Scientist: The target is the chromosome partitioning protein ParA from Bacteroidota, possibly just one domain of it.
Target sequence: MKARKILCIDIGGSHIKATVLDASGKTLQPYSKIPTPSKPDPQNILAAIKKLVEAFSGYQKISVGFPGYVKNGVIHTAPNLGTDKWSGFDLQKRITMLLKKPCMVVNDADMQGVGIAKGKGMEIVVTLGTGFGTAFLYDGVLLPHVELAHHPVAKDLTYDEFVGEKALKKAGVSKWNKRIMKVIGILKTVFNYDHLYLGGGNAKLISFKLDRNISIVSNQEGIKGGPQLWSKAKKQASK
Starting binder, a 68-residue minibinder: MHFSESLKRFLKKQLRANKMMMKMLAKRDDDDDDDDDDDDDDDDDDDFSYVFKIFYLILLDILEMAEQ
The structures are all predicted, and each verdict on binding comes from scoring the interface in those predictions, not from an experiment. In the first round, F3I sits in the N-terminal loop, and S6F and N18V in helix 1. If we swap in all three, does the binder hold onto the target any differently from the incumbent, our best design so far?

Colleague: Yes, it is predicted to lose hold, by a wide margin, so the starting design stays the incumbent. There, Phe3 rests on the target's Leu143 and Pro144, Ser6 hydrogen-bonds to its Tyr138, and Asn18 hydrogen-bonds to the backbone of its Val190 while touching that residue. With the changes, the model can't place the binder reliably, so there are no new contacts to read. One likely factor is S6F, which trades a small hydrogen-bonding side chain for a bulky greasy one.

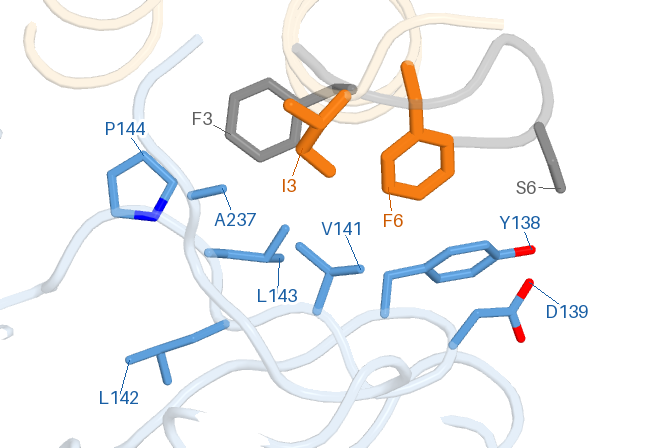
F3I and S6F in close-up, with the old side chains gray, the new ones orange and the target's residues blue, including Tyr138, Leu143 and Pro144. Each close-up shows one of several predicted models, with close polar atoms joined by dashes; some don't hold up in repeat predictions, and the text doesn't count them.

Scientist: Next come Q14Y and N18K in helix 1, with D44E in the loop between the helices. Should this variant bind the target worse than the incumbent?

Colleague: Yes, much worse, according to the predictions, and the incumbent stays. Gln14 and Asn18 both hydrogen-bond to the backbone of the target's Val190, and Asn18 also lies against that residue. Asp44 has no steady contact. The changed binder has no dependable placement, so the fate of those bonds is unknown. Perhaps a long, charged lysine at 18 sits poorly beside nonpolar Val190, but the round can't separate the three changes.

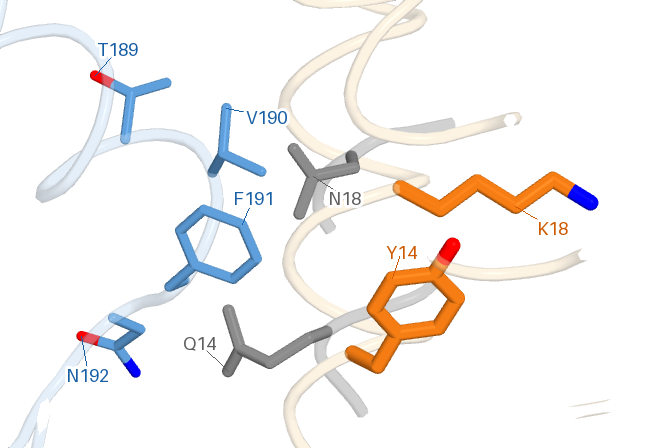
Q14Y and N18K in close-up, with the target's Thr189, Val190, Phe191 and Asn192.

Scientist: Now F3Y in the N-terminal loop, with L7R and F10H in helix 1. Does the set improve affinity for the target?

Colleague: No, predicted affinity drops a long way, and the incumbent is unchanged. Before the changes, Phe3 covers the target's Leu143 and Pro144, Leu7 sits against Tyr138 and Leu143, and Phe10 against Met122 and Tyr138. Afterwards the pose is too uncertain to interpret. I'd suspect L7R in particular, since it puts a positive charge where a greasy side chain met a largely greasy surface.

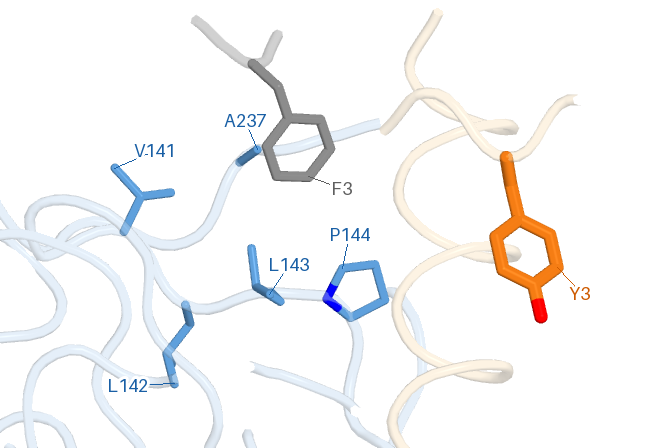
F3Y in close-up, the variant laid onto the earlier design's pose, with the target's Leu143 and Pro144 among the residues drawn.

Scientist: The next set is F10L in helix 1, D44Q in the loop and V51L in helix 2. I'm worried it might wreck binding. Should I be?

Colleague: Yes, binding is predicted to worsen greatly, so nothing is carried forward. Phe10 lies on the target's Met122 and Tyr138, and Val51 on its Val153 and Ile186, while Asp44 touches nothing steadily. Again the variant has no trustworthy pose. F10L removes an aromatic ring from beside Tyr138, which may matter, but any of the three could be responsible.

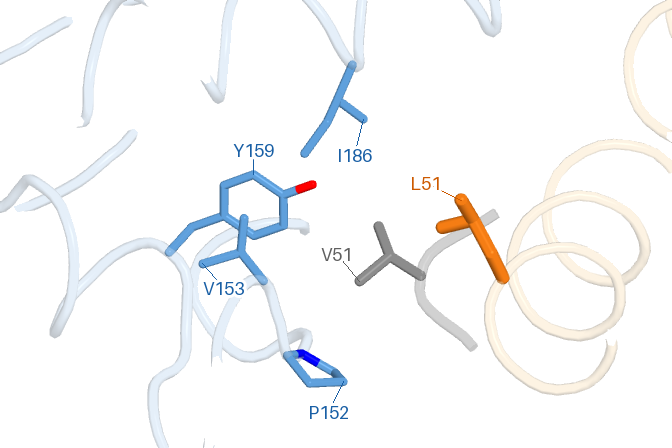
V51L in close-up, the variant laid onto the earlier design's pose, with the target's Pro152, Val153, Tyr159 and Ile186.

Scientist: Then N18T in helix 1 with E64R in helix 2. Does this pair hold onto the target any differently?

Colleague: Yes, it is predicted to hold on better, and it becomes the new incumbent, so Thr18 and Arg64 carry forward. The contacts don't explain why. Asn18 gives up its hydrogen bond to the backbone of Val190, and Thr18 only grazes that residue. Position 64 has no steady contact before or after. Elsewhere, the binder's Met1 now reaches the target's Gln236. Neither change was tried alone, so neither gets the credit.

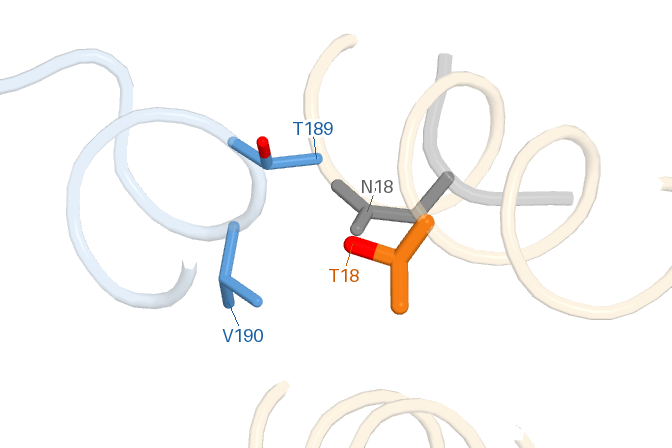
N18T in close-up, with the target's Thr189 and Val190.

Scientist: On that new incumbent, take S4Y in the N-terminal loop, F10K in helix 1 and I54N in helix 2. Should the variant bind worse than the incumbent?

Colleague: Yes, far worse by prediction, and the incumbent stays. This time the pose is readable. Lys10 keeps Phe10's contacts with the target's Met122 and Tyr138 and adds hydrogen bonds to the backbone of Phe191 and Asn192. Asn54 replaces Ile54's packing on His151 and Pro152 with a hydrogen bond to His151. Tyr4 loses the slight touch Ser4 had on Tyr138, and Phe52 loses Ile186. Extra hydrogen bonds evidently don't rescue the prediction, possibly because a charged lysine is costly in a greasy patch.

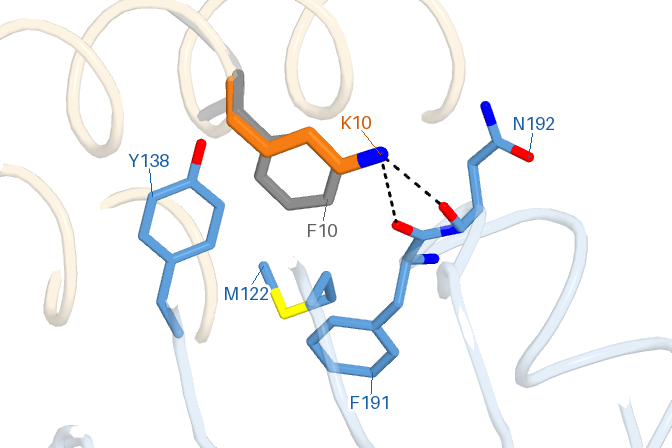
F10K in close-up, with the target's Met122, Tyr138, Phe191 and Asn192.

Scientist: What about two helix 2 changes, F52L and L59F? Do they improve the binder's affinity for the target?

Colleague: No, predicted affinity drops, though less drastically, and the incumbent holds. Phe52 spans the target's Ile186, Thr189 and Val190, whereas Leu52 only brushes Val190. Phe59 keeps Leu59's contacts with Val190 and Phe191. Ile62 settles more firmly on Pro144, but Gln14 loses Phe191. The smaller leucine at 52 probably covers too little of the target, although L59F came along with it.

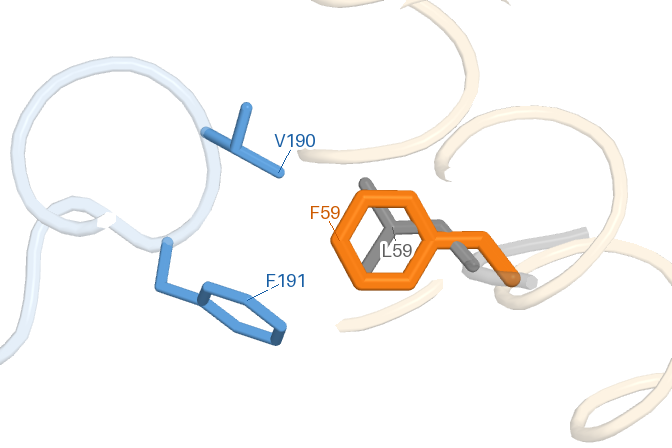
L59F in close-up, with the target's Val190 and Phe191.

Scientist: Here F3Y returns, paired with F55Y in helix 2. I'm worried that might wreck binding. Should I be?

Colleague: No, it seems to leave predicted binding alone, and the incumbent is kept. Tyr3 extends Phe3's contact with the target's Pro144 to Val141 and Leu143. Tyr55 keeps Phe55's contacts with Leu148, Ile186, Val190 and Phe191, and adds a hydrogen bond to Tyr159. Those additions bring no predicted gain, and the contacts don't show why. They do suggest both positions tolerate tyrosine, an aromatic of similar size.

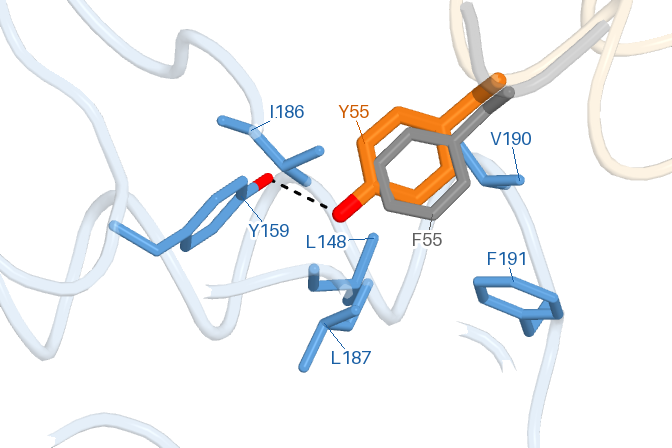
F55Y in close-up, with target residues including Leu148, Tyr159, Ile186 and Val190.

Scientist: Staying in helix 2, consider F52H with I62L. Does the binder hold onto the target any differently?

Colleague: Yes, it is predicted to lose some hold, and the incumbent stays. His52 only skims the target's Thr189 and Val190 and no longer reaches Ile186. Leu62 improves on Ile62's light touch of Pro144 and also meets Val146, but Met1 lets go of Gln236. Histidine is smaller and more polar than phenylalanine, a plausible reason for the weaker cover at 52.

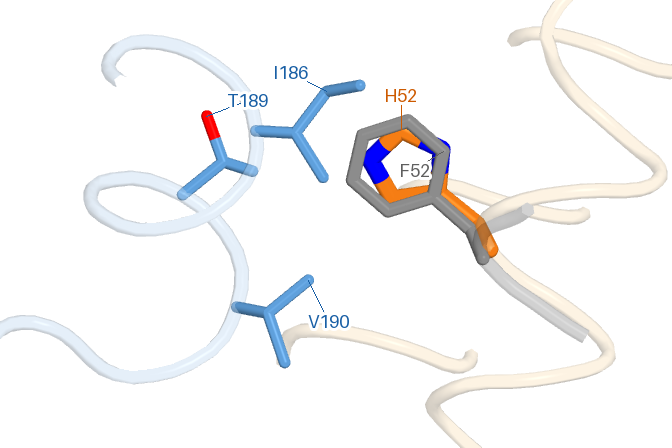
F52H in close-up, with the target's Ile186, Thr189 and Val190.

Scientist: Now L7R again, this time with D44Q in the loop. Should this one bind worse than the incumbent?

Colleague: Yes, much worse on the predictions, with no change of incumbent. Leu7 sits on the target's Tyr138 and Leu143. In this incumbent Asp44 does have a partner, forming a salt bridge with the target's Lys182. The variant can't be placed with confidence. Neutral glutamine can't form a salt bridge, which may contribute, but the effect isn't separable from that of L7R.

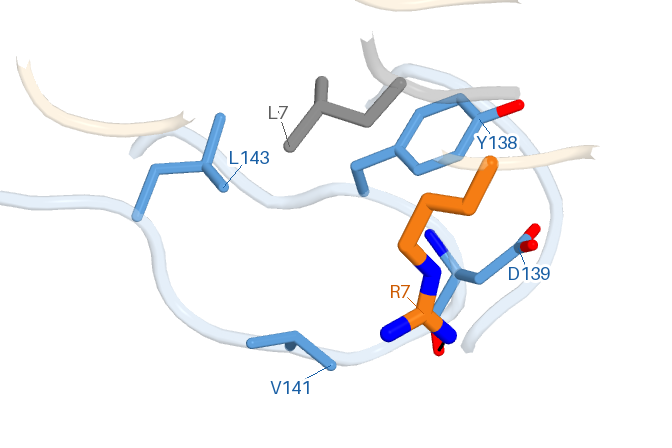
L7R in close-up, with the target's Tyr138, Asp139, Val141 and Leu143.

Scientist: The next three are H2Y in the N-terminal loop, F10I in helix 1 and D43Q in the interhelix loop. Do they improve affinity?

Colleague: No, predicted affinity falls sharply, and the incumbent remains. His2 touches the target's Lys239, Phe10 covers Met122 and Tyr138, and Asp43 has no steady partner. The new pose is unreliable, so its contacts can't be compared. Isoleucine, like leucine earlier, is greasy but lacks phenylalanine's ring, which may be what position 10 misses.

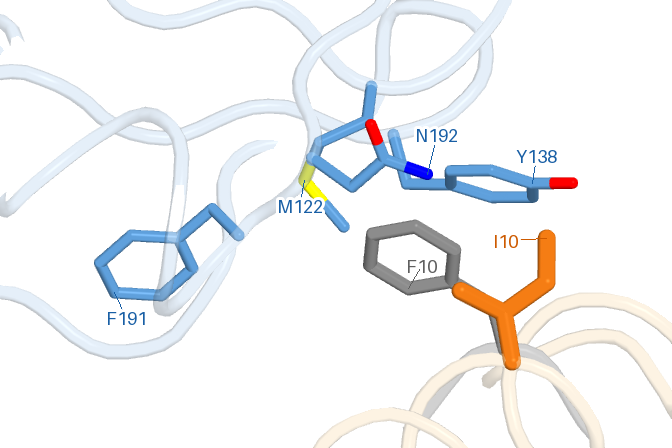
F10I in close-up, with the target's Met122, Tyr138, Phe191 and Asn192.

Scientist: Then three helix 2 changes together: V51I, F52L and I58F. I'm worried they might wreck binding. Should I be?

Colleague: Yes, binding is predicted to worsen greatly, so the incumbent stands. Ile51 keeps Val51's contacts with the target's Val153 and Ile186, and Phe58 keeps Ile58's contact with Val146 while adding Phe191. The visible loss is at 52, where leucine only grazes Thr189 and Val190 and misses Ile186. Its smaller size fits a decline, but the contacts don't account for so large a one.

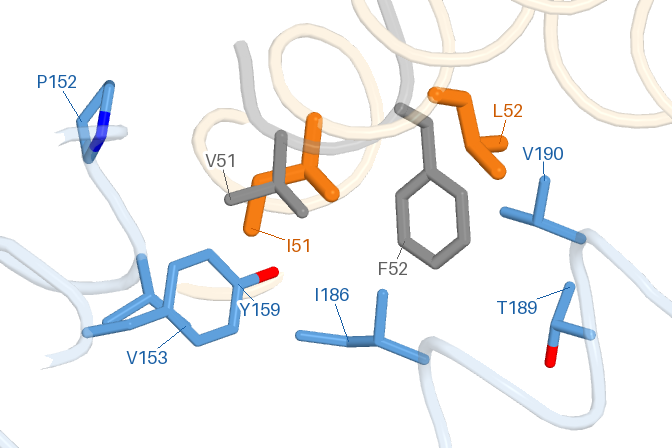
V51I and F52L in close-up, with the target's Val153, Ile186, Thr189 and Val190 among the residues drawn.

Scientist: Back in helix 1, we have F10Y and Q14E. Does the variant hold onto the target any differently?

Colleague: Yes, it is predicted to hold less well, and the incumbent is retained. Tyr10 keeps the target's Met122 and Tyr138, and gains contact with Phe191 plus a hydrogen bond to its backbone. Glu14 still touches Phe191 but loses Gln14's hydrogen bond to the backbone of Val190. Phe52 also loses Ile186. The missing bond at 14 is a reasonable suspect, though F10Y isn't cleared.

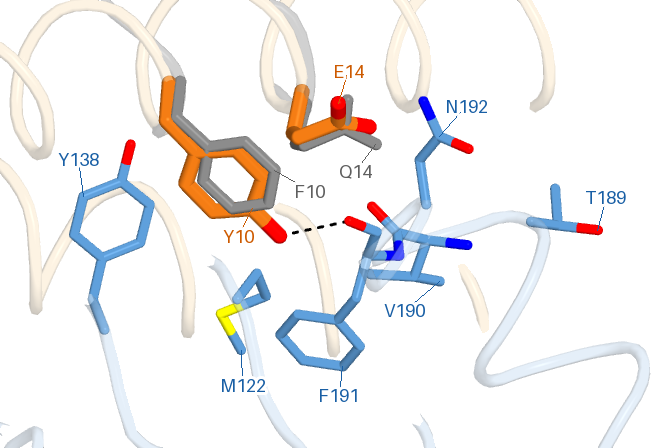
F10Y and Q14E in close-up, with target residues including Met122, Tyr138, Val190 and Phe191.

Scientist: Now L7H in helix 1, with F52Y and I54L in helix 2. Should it bind worse than the incumbent?

Colleague: Yes, far worse by prediction, and the incumbent stays. Tyr52 preserves all of Phe52's contacts with the target's Ile186, Thr189 and Val190. His7 stays on Tyr138 and hydrogen-bonds to its backbone, but loses Leu143. Leu54 keeps Pro152 and loses His151, and Ser6 loses its hydrogen bond to Tyr138. A polar histidine may suit the greasy spot at 7 poorly, but the round doesn't isolate it.

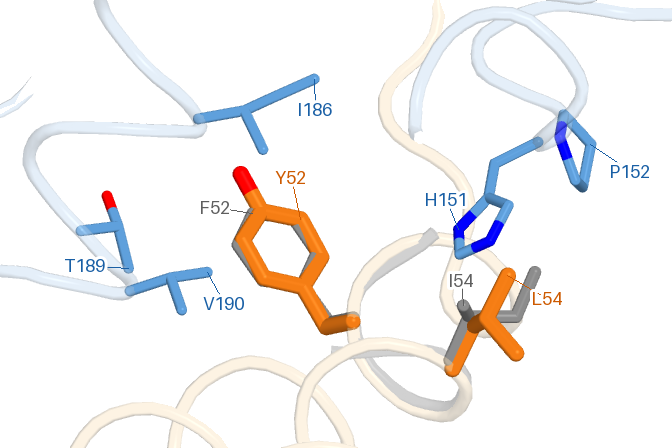
F52Y and I54L in close-up, with the target's His151, Pro152, Ile186, Thr189 and Val190.

Scientist: Next, D43T in the interhelix loop and M65L near the end of helix 2. Do they improve affinity?

Colleague: No, predicted affinity is steady, so the incumbent is kept. Position 43 has no steady target contact with either residue, and Leu65 rests on the target's Pro144 just as Met65 did. One greasy side chain replacing another there fits the flat result.

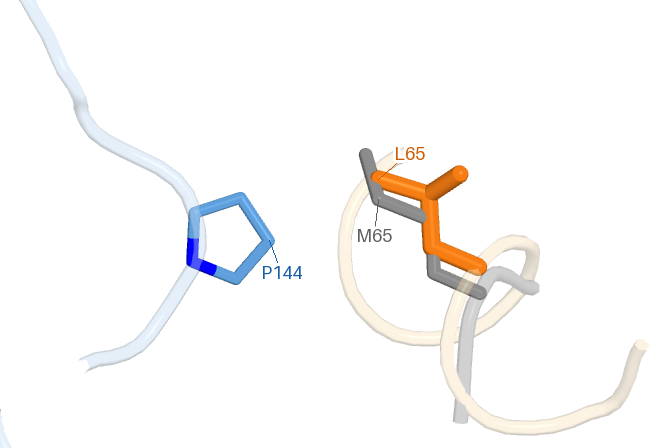
M65L in close-up, with the target's Pro144.

Scientist: Then F3Y once more, with Q14R in helix 1 and F52Y in helix 2. I'm worried this might wreck binding. Should I be?

Colleague: No, it is predicted to enhance it, and this variant replaces the incumbent. Arg14 hydrogen-bonds to the backbone of the target's Thr189 as well as Val190, and touches Asn192 as well as Phe191. Tyr52 keeps Phe52's contacts, while Tyr3 lies only lightly along residues 141 to 144. Asp44 also gains a salt bridge with Lys175 and contact with Phe162. The longer reach of arginine may help, but the three changes arrived together.

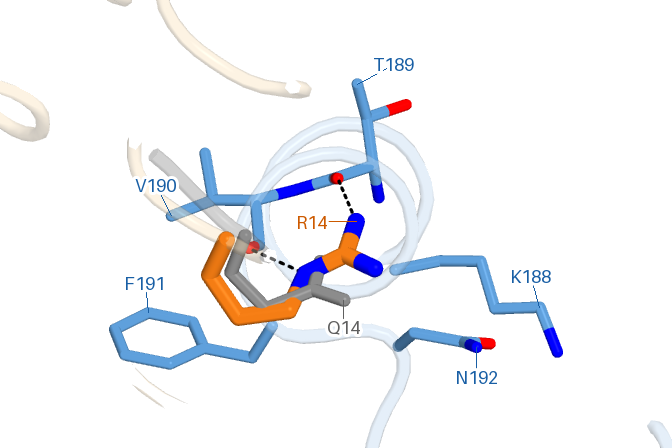
Q14R in close-up, with the target's Lys188, Thr189, Val190, Phe191 and Asn192.

Scientist: So which design is the overall best, and what does it carry?

Colleague: That last variant, with F3Y, Q14R, N18T, F52Y and E64R relative to the start. It is predicted to bind better than the starting design, and its modelled interface is confident. Whether it binds in reality is unknown.
Final binder sequence: MHYSESLKRFLKKRLRATKMMMKMLAKRDDDDDDDDDDDDDDDDDDDFSYVYKIFYLILLDILRMAEQ

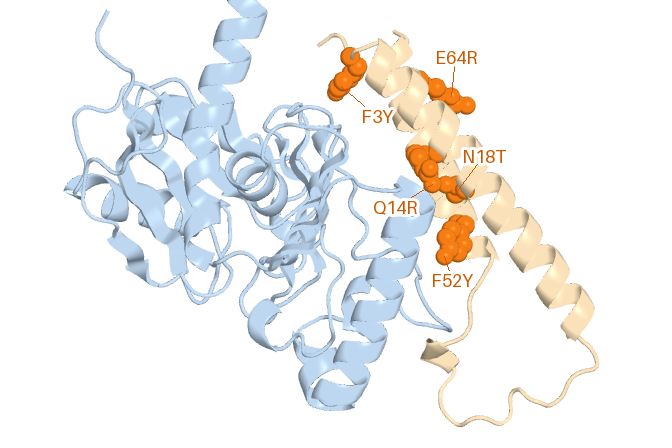
The whole final complex, with the target pale blue, the binder pale orange and the side chains that differ from the start shown as orange spheres.

Scientist: What, then, does this target want from a binder?

Colleague: The predictions favor a greasy face on both helices. In helix 1, Leu7 and Phe10 cover the target's Met122, Tyr138, Leu143 and Phe191. Every replacement tried at either position came in a losing set, including those that gained hydrogen bonds, so keep 7 greasy and 10 phenylalanine. Ser6, which bonds to Tyr138, is best left small and polar.

In helix 2, Val51, Tyr52, Phe55 and Leu59 line the target's groove around Ile186, Val190 and Phe191, while Ile54, Ile58, Ile62 and Met65 cover the stretch from Pro144 to Pro152. Position 52 wants a large aromatic: leucine and histidine lost contact in every set, while tyrosine kept it, though its sets went both ways. Tyrosine at 55 and leucine at 65 look neutral.

Scientist: And the polar positions?

Colleague: Position 14 favors a side chain that can hydrogen-bond to the backbone at Thr189 and Val190. Arginine appears in a winning set, glutamate and tyrosine in losing ones. In the loop, acidic Asp44 suits the target's basic Lys175 and Arg179, and both sets that neutralized it did badly, though never in isolation. At 18, threonine came with a gain while valine and lysine came with losses, for reasons the contacts don't reveal.

Above all, avoid putting charge into the greasy patch at 7 and 10, shrinking the aromatic at 52, or counting a new hydrogen bond as a gain by itself. Most changes came in groups, so these are leanings in the predictions, to be tested one at a time.